Researcher: An arginine juts from a helix of the Bauldia Tat pathway signal protein, within reach of all three CDR loops of a nanobody. Both chains are numbered sequentially, without an antibody scheme.

The target, possibly one domain of the protein: MPQSDRRHWLRATPALFAAGLFATAAPASAQPSDAVYALATRLGNIMERCWFAGSDPTFGPYVYSPEPNATGGPRILVVPRATPDGRPVLVIEILEGNGKPRVNVYGPLASGPAADRIGRDLRRWLDGRDACA

The starting nanobody: QVQLVESGGGLVQAGGSLRLSCAASRSILSIPLMGWYRQAPGKQRELVADITSSGSTNYADSVKGRFTIARDNAKNTAYLQMNSLKPEDTAVYYCNALVNRNFLETLWGQGTQVTVSS

Predicted complex (target, then binder):
């Protein structure tokens, strides 16, 4: 159920005001939908809380780096704490696919020692459960 | 389209055993995680067991030592062996999987009833 904390991402880039007399005929496929931004906001908030707000040793070497306005749509980066402007070790992209938000996940952290933890957390969060375990 | 096909379940006396199976109908890239949740009437759905593609397992405390999860990656199938069944194991059991086709997504099976009579 993607209805959680979408508000952070949507407030950063307010939509252009449309003229009141023009009817919209076709879906706006050029920009990500509100559902994509809502999912990105929700996942970002959960990741920050669960992986980075405490002293979790799995994610201690890394920091959360959201990119709500990235070209191609919102994404969430995990980067090394020592080099936060460097190459990310995990990228979560939220994309439009078949009329629904879709998630793509990649980076060396996803295939390393944290892979099983990341998979279990993402399964839970994508099923609409926000718990950290 | 990937679907989960469940089998197993049914009625069994306390102390008995059942084996659940869950097969993804087609794999495209990978299935990082497969497992089971269960839901008894009036209760929240709870994780029973899951297993990653690397073979790492996780179990609910209430089933440890009695249930064993395994998977056959070549067949995209997971199995839940349920031994020493108790009436409190009575629930609808749902297969769940995290799959990666072009996007990461979760899938749910239709559910199968497990009833343990005393």
């Amino acid at each position: 159920m993607p209805q959680s904390d979408r508000r952070h991402w949507l407030r950063a880039t307010p939509a252009l005001f449309a003229a009141g007399l023009f009817a919209t005929a076709a879906p706006a496929s050029a920009q990500p939908s509100d559902a994509v931004y809502a999912l990105a906001t929700r996942l970002g908030n959960i990741m920050e809380r669960c992986w980075f707000a405490g002293s979790d040793p799995t994610f201690g070497p890394y920091v959360y780096s959201p990119e709500p306005n990235a070209t191609g749509g919102p994404r969430i980066l995990v980067v090394p704490r020592a080099t936060p402007d460097g190459r990310p070790v995990l990228v979560i992209e939220i994309l439009e696919g078949n009329g629904k938000p879709r998630v793509n996940v990649y980076g060396p952290l996803a295939s390393g020692p944290a892979a099983d933890r990341i998979g279990r957390d993402l399964r839970r969060w994508l099923d609409g459960r926000d718990a950290c375990a | 389209q990937v679907q989960l096909v469940e089998s197993g379940g049914g009625l069994v006396q306390a102390g008995g055993s059942l084996r659940l199976s869950c097969a993804a109908s087609r794999s495209i890239l990978s299935i990082p995680l497969m497992g089971w949740y269960r839901q008894a009437p009036g209760k929240q759905r709870e994780l029973v067991a899951d297993i990653t593609s690397s073979g790492s397992t996780n179990y609910a405390d209430s089933v440890k030592g009695r249930f064993t999860i395994a998977r056959d990656n070549a067949k995209n199938t997971a199995y839940l062996q349920m031994n020493s069944l108790k009436p409190e194991d009575t629930a609808v059991y749902y297969c769940n999987a995290l799959v990666n086709r072009n996007f990461l997504e979760t899938l749910w099976g239709q559910g199968t009833q497990v009833t343990v009579s005393s």

What surrounds that arginine?

Modeller: It is Arg123, in a helical stretch of the target with Asp116, Arg120 and Asp127. Alongside, a target strand from Arg102 to Val105 meets the binder's CDR3. All structures and outcomes here come from computation, with nothing measured experimentally.

Researcher: Call the best design so far the reference. What does L33I do in CDR1?

Modeller: Binder Leu33 rests against target Arg120 and Arg123. Predicted affinity rises, and this candidate becomes the reference. Isoleucine touches the same arginines while some contacts elsewhere disappear, so the contacts leave the gain unexplained.

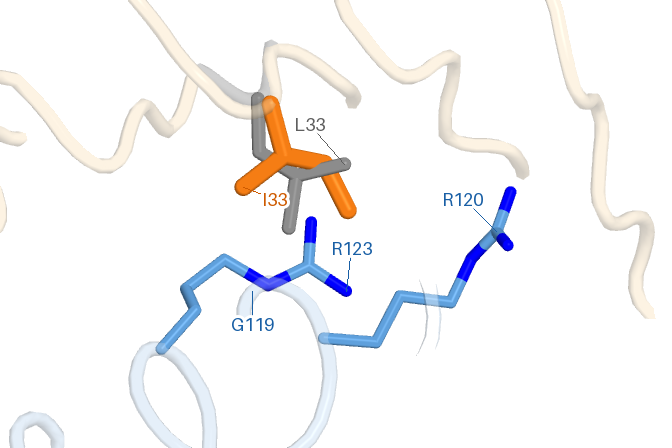
L33I beside target Gly119, Arg120 and Arg123, with the old side chain gray, the new one orange and target residues blue. These views use one predicted model apiece and draw its polar contacts as dashes; some don't hold up in repeat predictions, and the text doesn't count them.

Researcher: And T106N, in CDR3?

Modeller: Binder Thr106 touches target Arg123, Leu126 and Asp127, hydrogen-bonding to the aspartate. Predicted affinity falls sharply. Asparagine bonds to the Arg123 backbone instead, and binder Trp108 also lets go of Asp127. Losing those partners for the aspartate probably accounts for the drop.

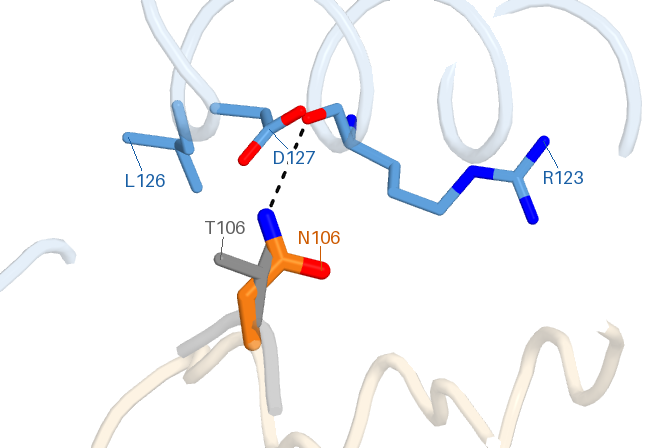
T106N with target Arg123, Leu126 and Asp127.

Researcher: What about T52I+L104E+T106N?

Modeller: Besides the Thr106 contacts, this involves CDR2's Thr52, which hydrogen-bonds to target Asp116, and CDR3's Leu104, which pairs backbones with target Val103 and touches Val105. There is a large fall in predicted affinity, and no reliable placement emerges. A charge beside hydrophobic residues may be costly, but the replacements cannot be judged separately.

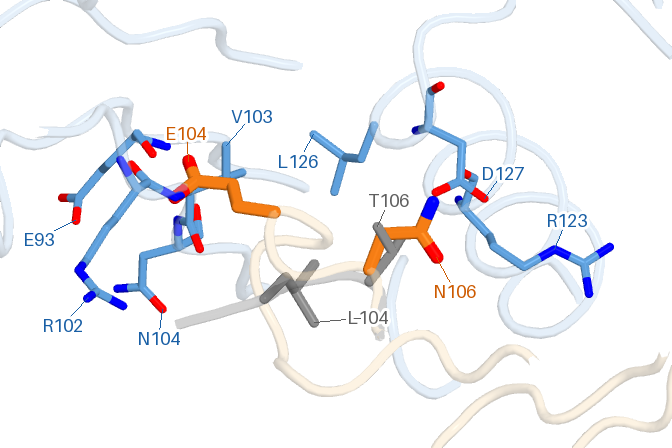
T106N and L104E overlaid on the earlier pose, near target Arg102, Val103, Arg123 and Asp127.

Researcher: How does N58E fare?

Modeller: Asn58, in CDR2, only grazes target Arg120. With glutamate, predicted affinity rises, and the replacement is carried forward. Glu58 lies against Arg120 and forms a salt bridge, so complementary charge is the likely benefit.

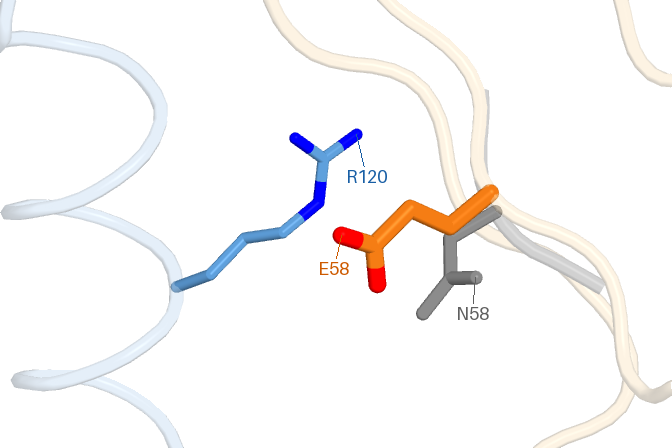
N58E next to target Arg120.

Researcher: Suppose the candidate is I33L+S56Y+L104I.

Modeller: In the reference, binder Ile33 touches target Gly119, Arg120 and Arg123, and CDR2's Ser56 hydrogen-bonds to Arg120. Binder Leu104 pairs with target Val103 and touches Leu122 and Leu126. Predicted affinity falls steeply. The nanobody shifts: Leu33 reaches only Arg120, Tyr56 keeps just the backbone bond, and Ile104 makes broad contact but loses its backbone pairing. Binder Asp50 also loses its salt bridge to Arg123. Tyrosine's bulk could be responsible, though it is not isolated.

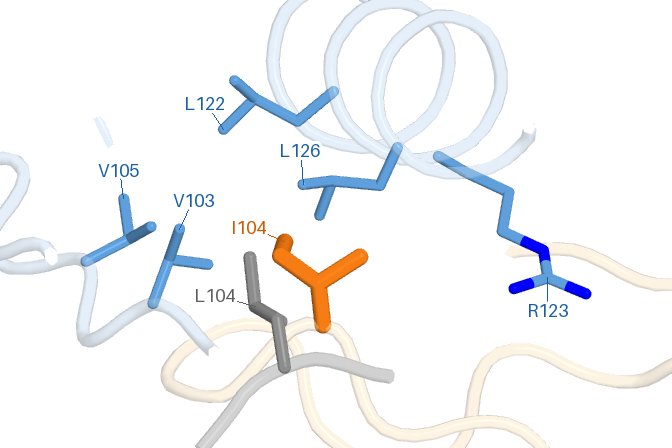
L104I among target Val103, Val105, Leu122, Arg123 and Leu126.

Researcher: What happens with N102R+L104I+T106N, all in CDR3?

Modeller: Binder Asn102 brushes target Asn104, Leu104 sits as just described, and Thr106 contacts target Arg123 and Asp127. Predicted affinity rises, so all three enter the reference. The binder's new Arg102 still only brushes Asn104, Ile104 keeps the backbone pairing while nestling against target Val103 and Val105, and Asn106 bonds to the Arg123 backbone. Salt bridges appear from binder Glu105 to target Arg102 and from framework Arg45 to target Asp127. The latter may offset what T106N costs alone, but no single replacement can take the credit.

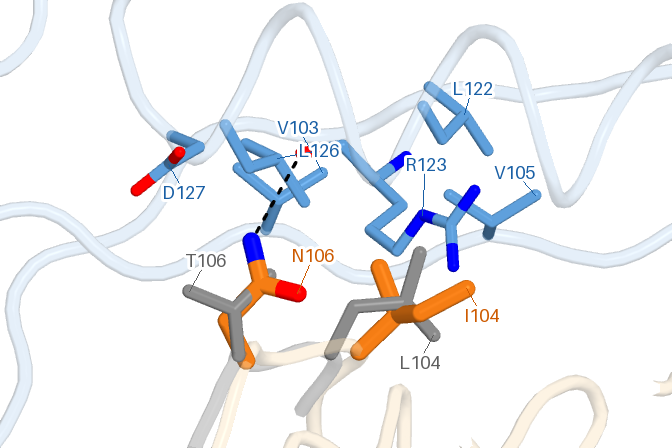
L104I and T106N with target Val103, Val105, Arg123 and Asp127.

Researcher: What does D50N change?

Modeller: Asp50, in CDR2, forms salt bridges with target Arg120 and Arg123. Predicted affinity falls a long way, and the binding position becomes uncertain. Asparagine is similar in size but neutral, which suggests the charge is what matters.

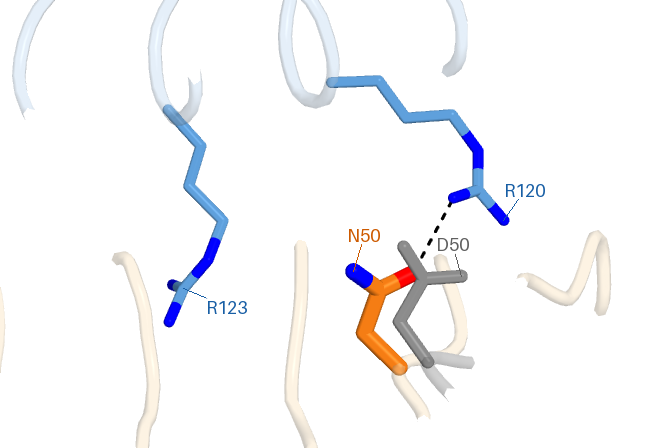
D50N with target Arg120 and Arg123.

Researcher: And S54P, in the same loop?

Modeller: Binder Ser54 hydrogen-bonds to target Asp116. This candidate brings a steep fall in predicted affinity. Proline hardly reaches the aspartate and cannot donate a hydrogen bond; its ring may also strain the loop.

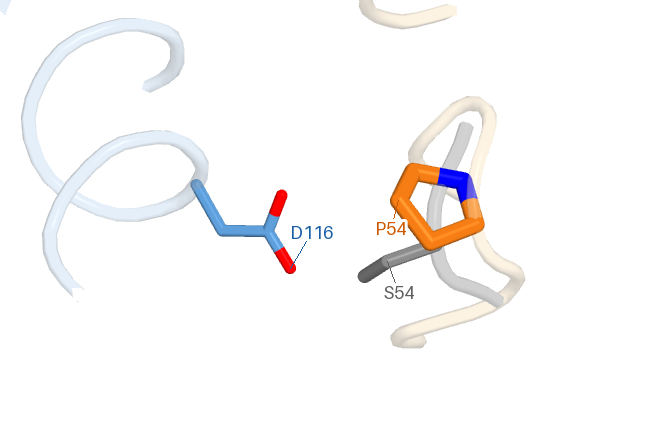
S54P beside target Asp116.

Researcher: How about N106E?

Modeller: Binder Asn106 bonds to the backbone of target Arg123. Predicted affinity falls heavily. Glutamate puts negative charge near target Asp127, and two framework links vanish, Arg45 to Asp127 and Tyr37 to target Arg129. Repulsion between the acids is the likely cause.

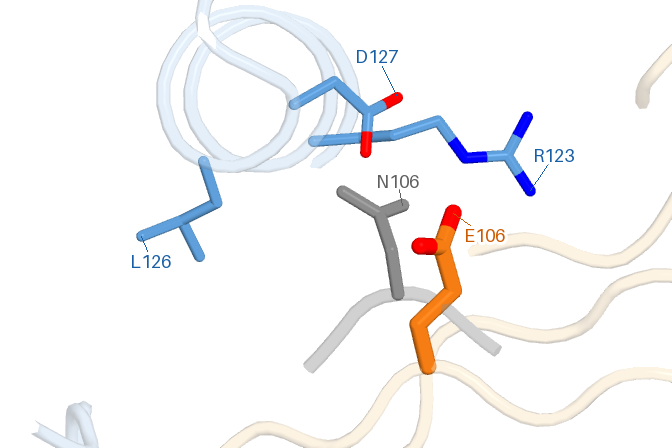
N106E near target Arg123, Leu126 and Asp127.

Researcher: What comes of I33R?

Modeller: Binder Ile33 lies over target Gly119, Arg120 and Arg123. With arginine there, predicted affinity falls sharply, and no dependable arrangement is found. A long, positive side chain probably fits poorly against two arginines.

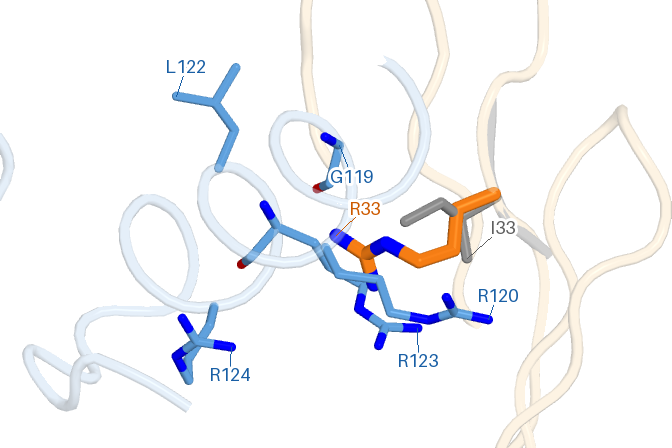
I33R overlaid on the earlier pose, with target Gly119, Arg120, Leu122, Arg123 and Arg124.

Researcher: And S54D?

Modeller: The serine's partner is again target Asp116. The fall in predicted affinity is large. Asp54 makes no lasting target contact, binder Thr52 loses its bond to Asp116, and binder Ser56 trades a bond to Arg120 for one to Asp116. Like charges plausibly disturb this hydroxyl network.

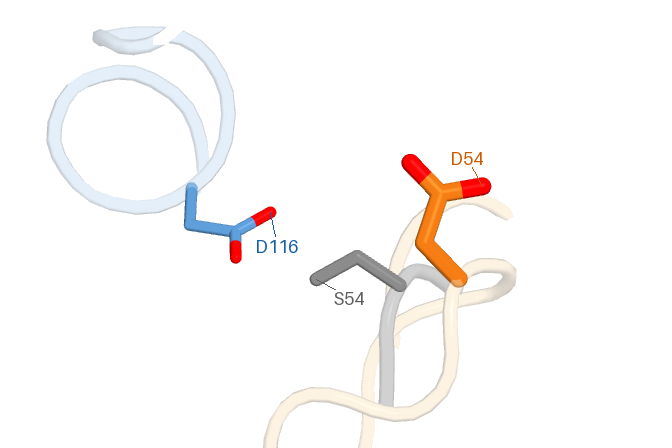
S54D with target Asp116.

Researcher: What does S56G do?

Modeller: Binder Ser56 hydrogen-bonds to target Arg120 through both backbone and side chain. Predicted affinity falls, though less severely than with S54D. Glycine retains only the backbone bond, suggesting that the hydroxyl contributes.

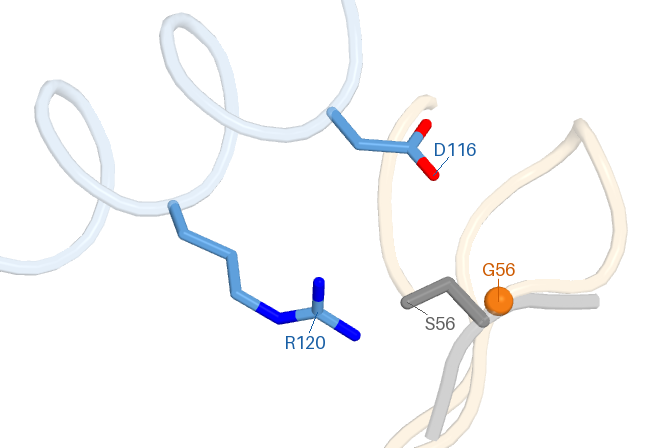
S56G near target Asp116 and Arg120.

Researcher: How does E58F+N100W+I104A compare?

Modeller: Binder Glu58 bridges to target Arg120, CDR3's Asn100 skims target Val105, and Ile104 sits on Val103 and Val105. Predicted affinity falls far below the reference, with no trustworthy model of the complex. Removing a salt bridge and shrinking a hydrophobic side chain could both contribute, as could tryptophan's bulk.

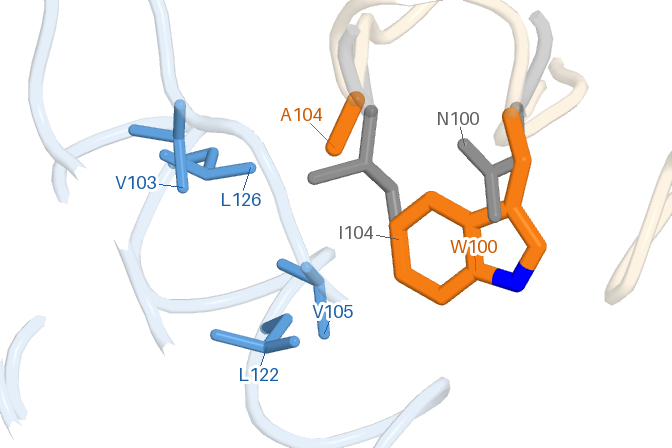
I104A and N100W with target Val103, Val105, Leu122 and Leu126.

Researcher: What about I33L by itself?

Modeller: Binder Ile33 contacts target Gly119, Arg120 and Arg123. Predicted affinity holds about level, and the reference keeps isoleucine. Leucine misses Gly119 but still meets both arginines. Isoleucine's earlier advantage may therefore depend on the surrounding sequence.

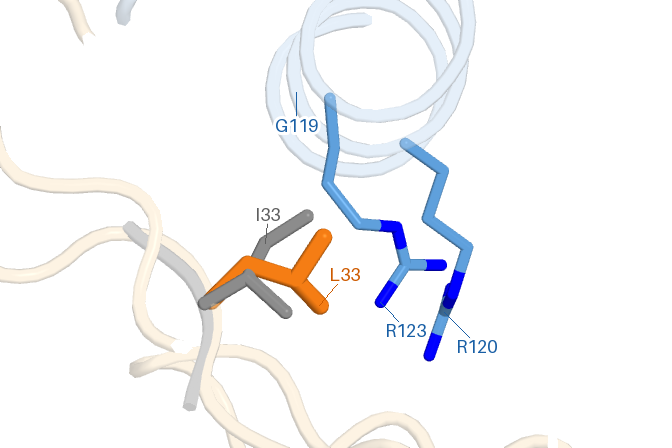
I33L against target Gly119, Arg120 and Arg123.

Researcher: And R102N+I104L+E105P?

Modeller: Binder Arg102 grazes target Asn104, Ile104 pairs with target Val103, and Glu105 forms a salt bridge with the target's Arg102. Predicted affinity falls greatly, leaving the placement unresolved. The first two replacements restore starting residues, so suspicion rests on proline, which removes a charge and constrains the backbone. Its effect is not isolated, however.

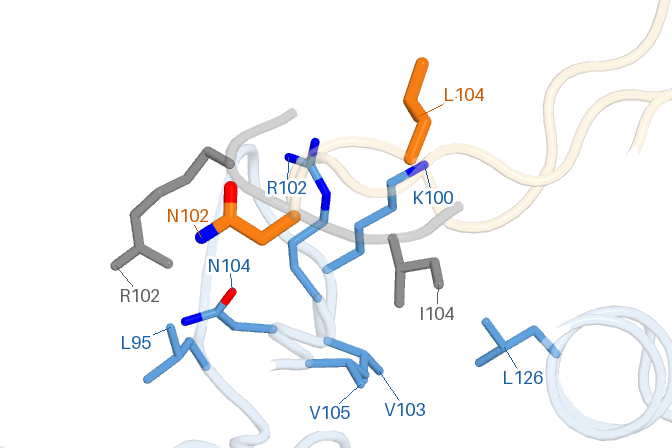
I104L and R102N overlaid on the earlier pose, near target Arg102, Val103, Asn104 and Val105.

Researcher: What happens with S54F?

Modeller: This replaces the binder hydroxyl that bonds to target Asp116. Predicted affinity falls steeply. Phenylalanine merely skims target Ala115 and Asp116. Proline, aspartate and phenylalanine all forfeit the same hydrogen bond, making its loss the simplest explanation.

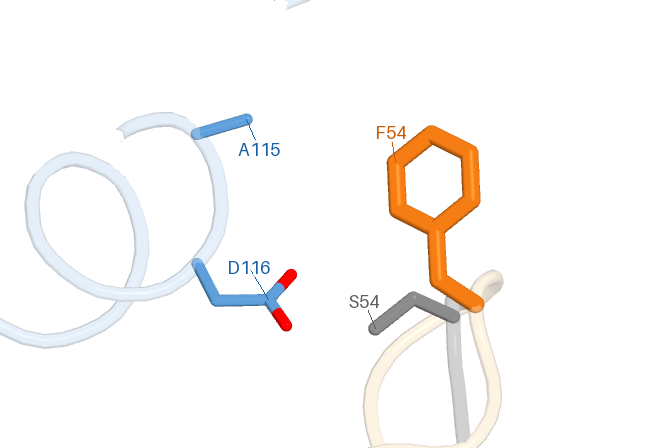
S54F beside target Ala115 and Asp116.

Researcher: Which design comes out best overall?

Modeller: The one carrying L33I+N58E+N102R+L104I+T106N. Its predicted affinity is far above the starting nanobody's, and its interface is modelled with confidence.

Its sequence: QVQLVESGGGLVQAGGSLRLSCAASRSILSIPIMGWYRQAPGKQRELVADITSSGSTEYADSVKGRFTIARDNAKNTAYLQMNSLKPEDTAVYYCNALVNRRFIENLWGQGTQVTVSS

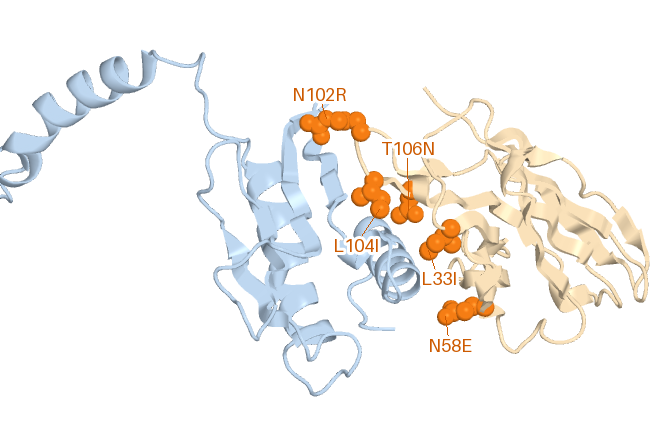
The whole final complex, with the target pale blue, the binder pale orange and side chains that differ from the start as orange spheres.

Researcher: So what does this target want from a binder?

Modeller: The predictions favor acids at binder positions 50 and 58, both facing target Arg120, with Asp50 also reaching Arg123. Isoleucine or leucine at 33 lies against those arginines. Small hydroxyl residues suit the rest of the CDR2 contact: Thr52 and Ser54 for target Asp116, and Ser56 for Arg120.

Along the target strand, they favor a hydrophobic binder residue at 104 that preserves backbone pairing with Val103, flanked by Phe103 and Glu105, though none of these is tested alone. Target Asp127 appears to need a partner, whether binder Thr106 and Trp108 or Arg45, and Asn106 is favored only in combination with N102R+L104I.

They disfavor like charges, such as arginine at binder position 33 or an acid at 54 or 106, as well as neutralizing Asp50 or removing the hydroxyls at 54 and 56.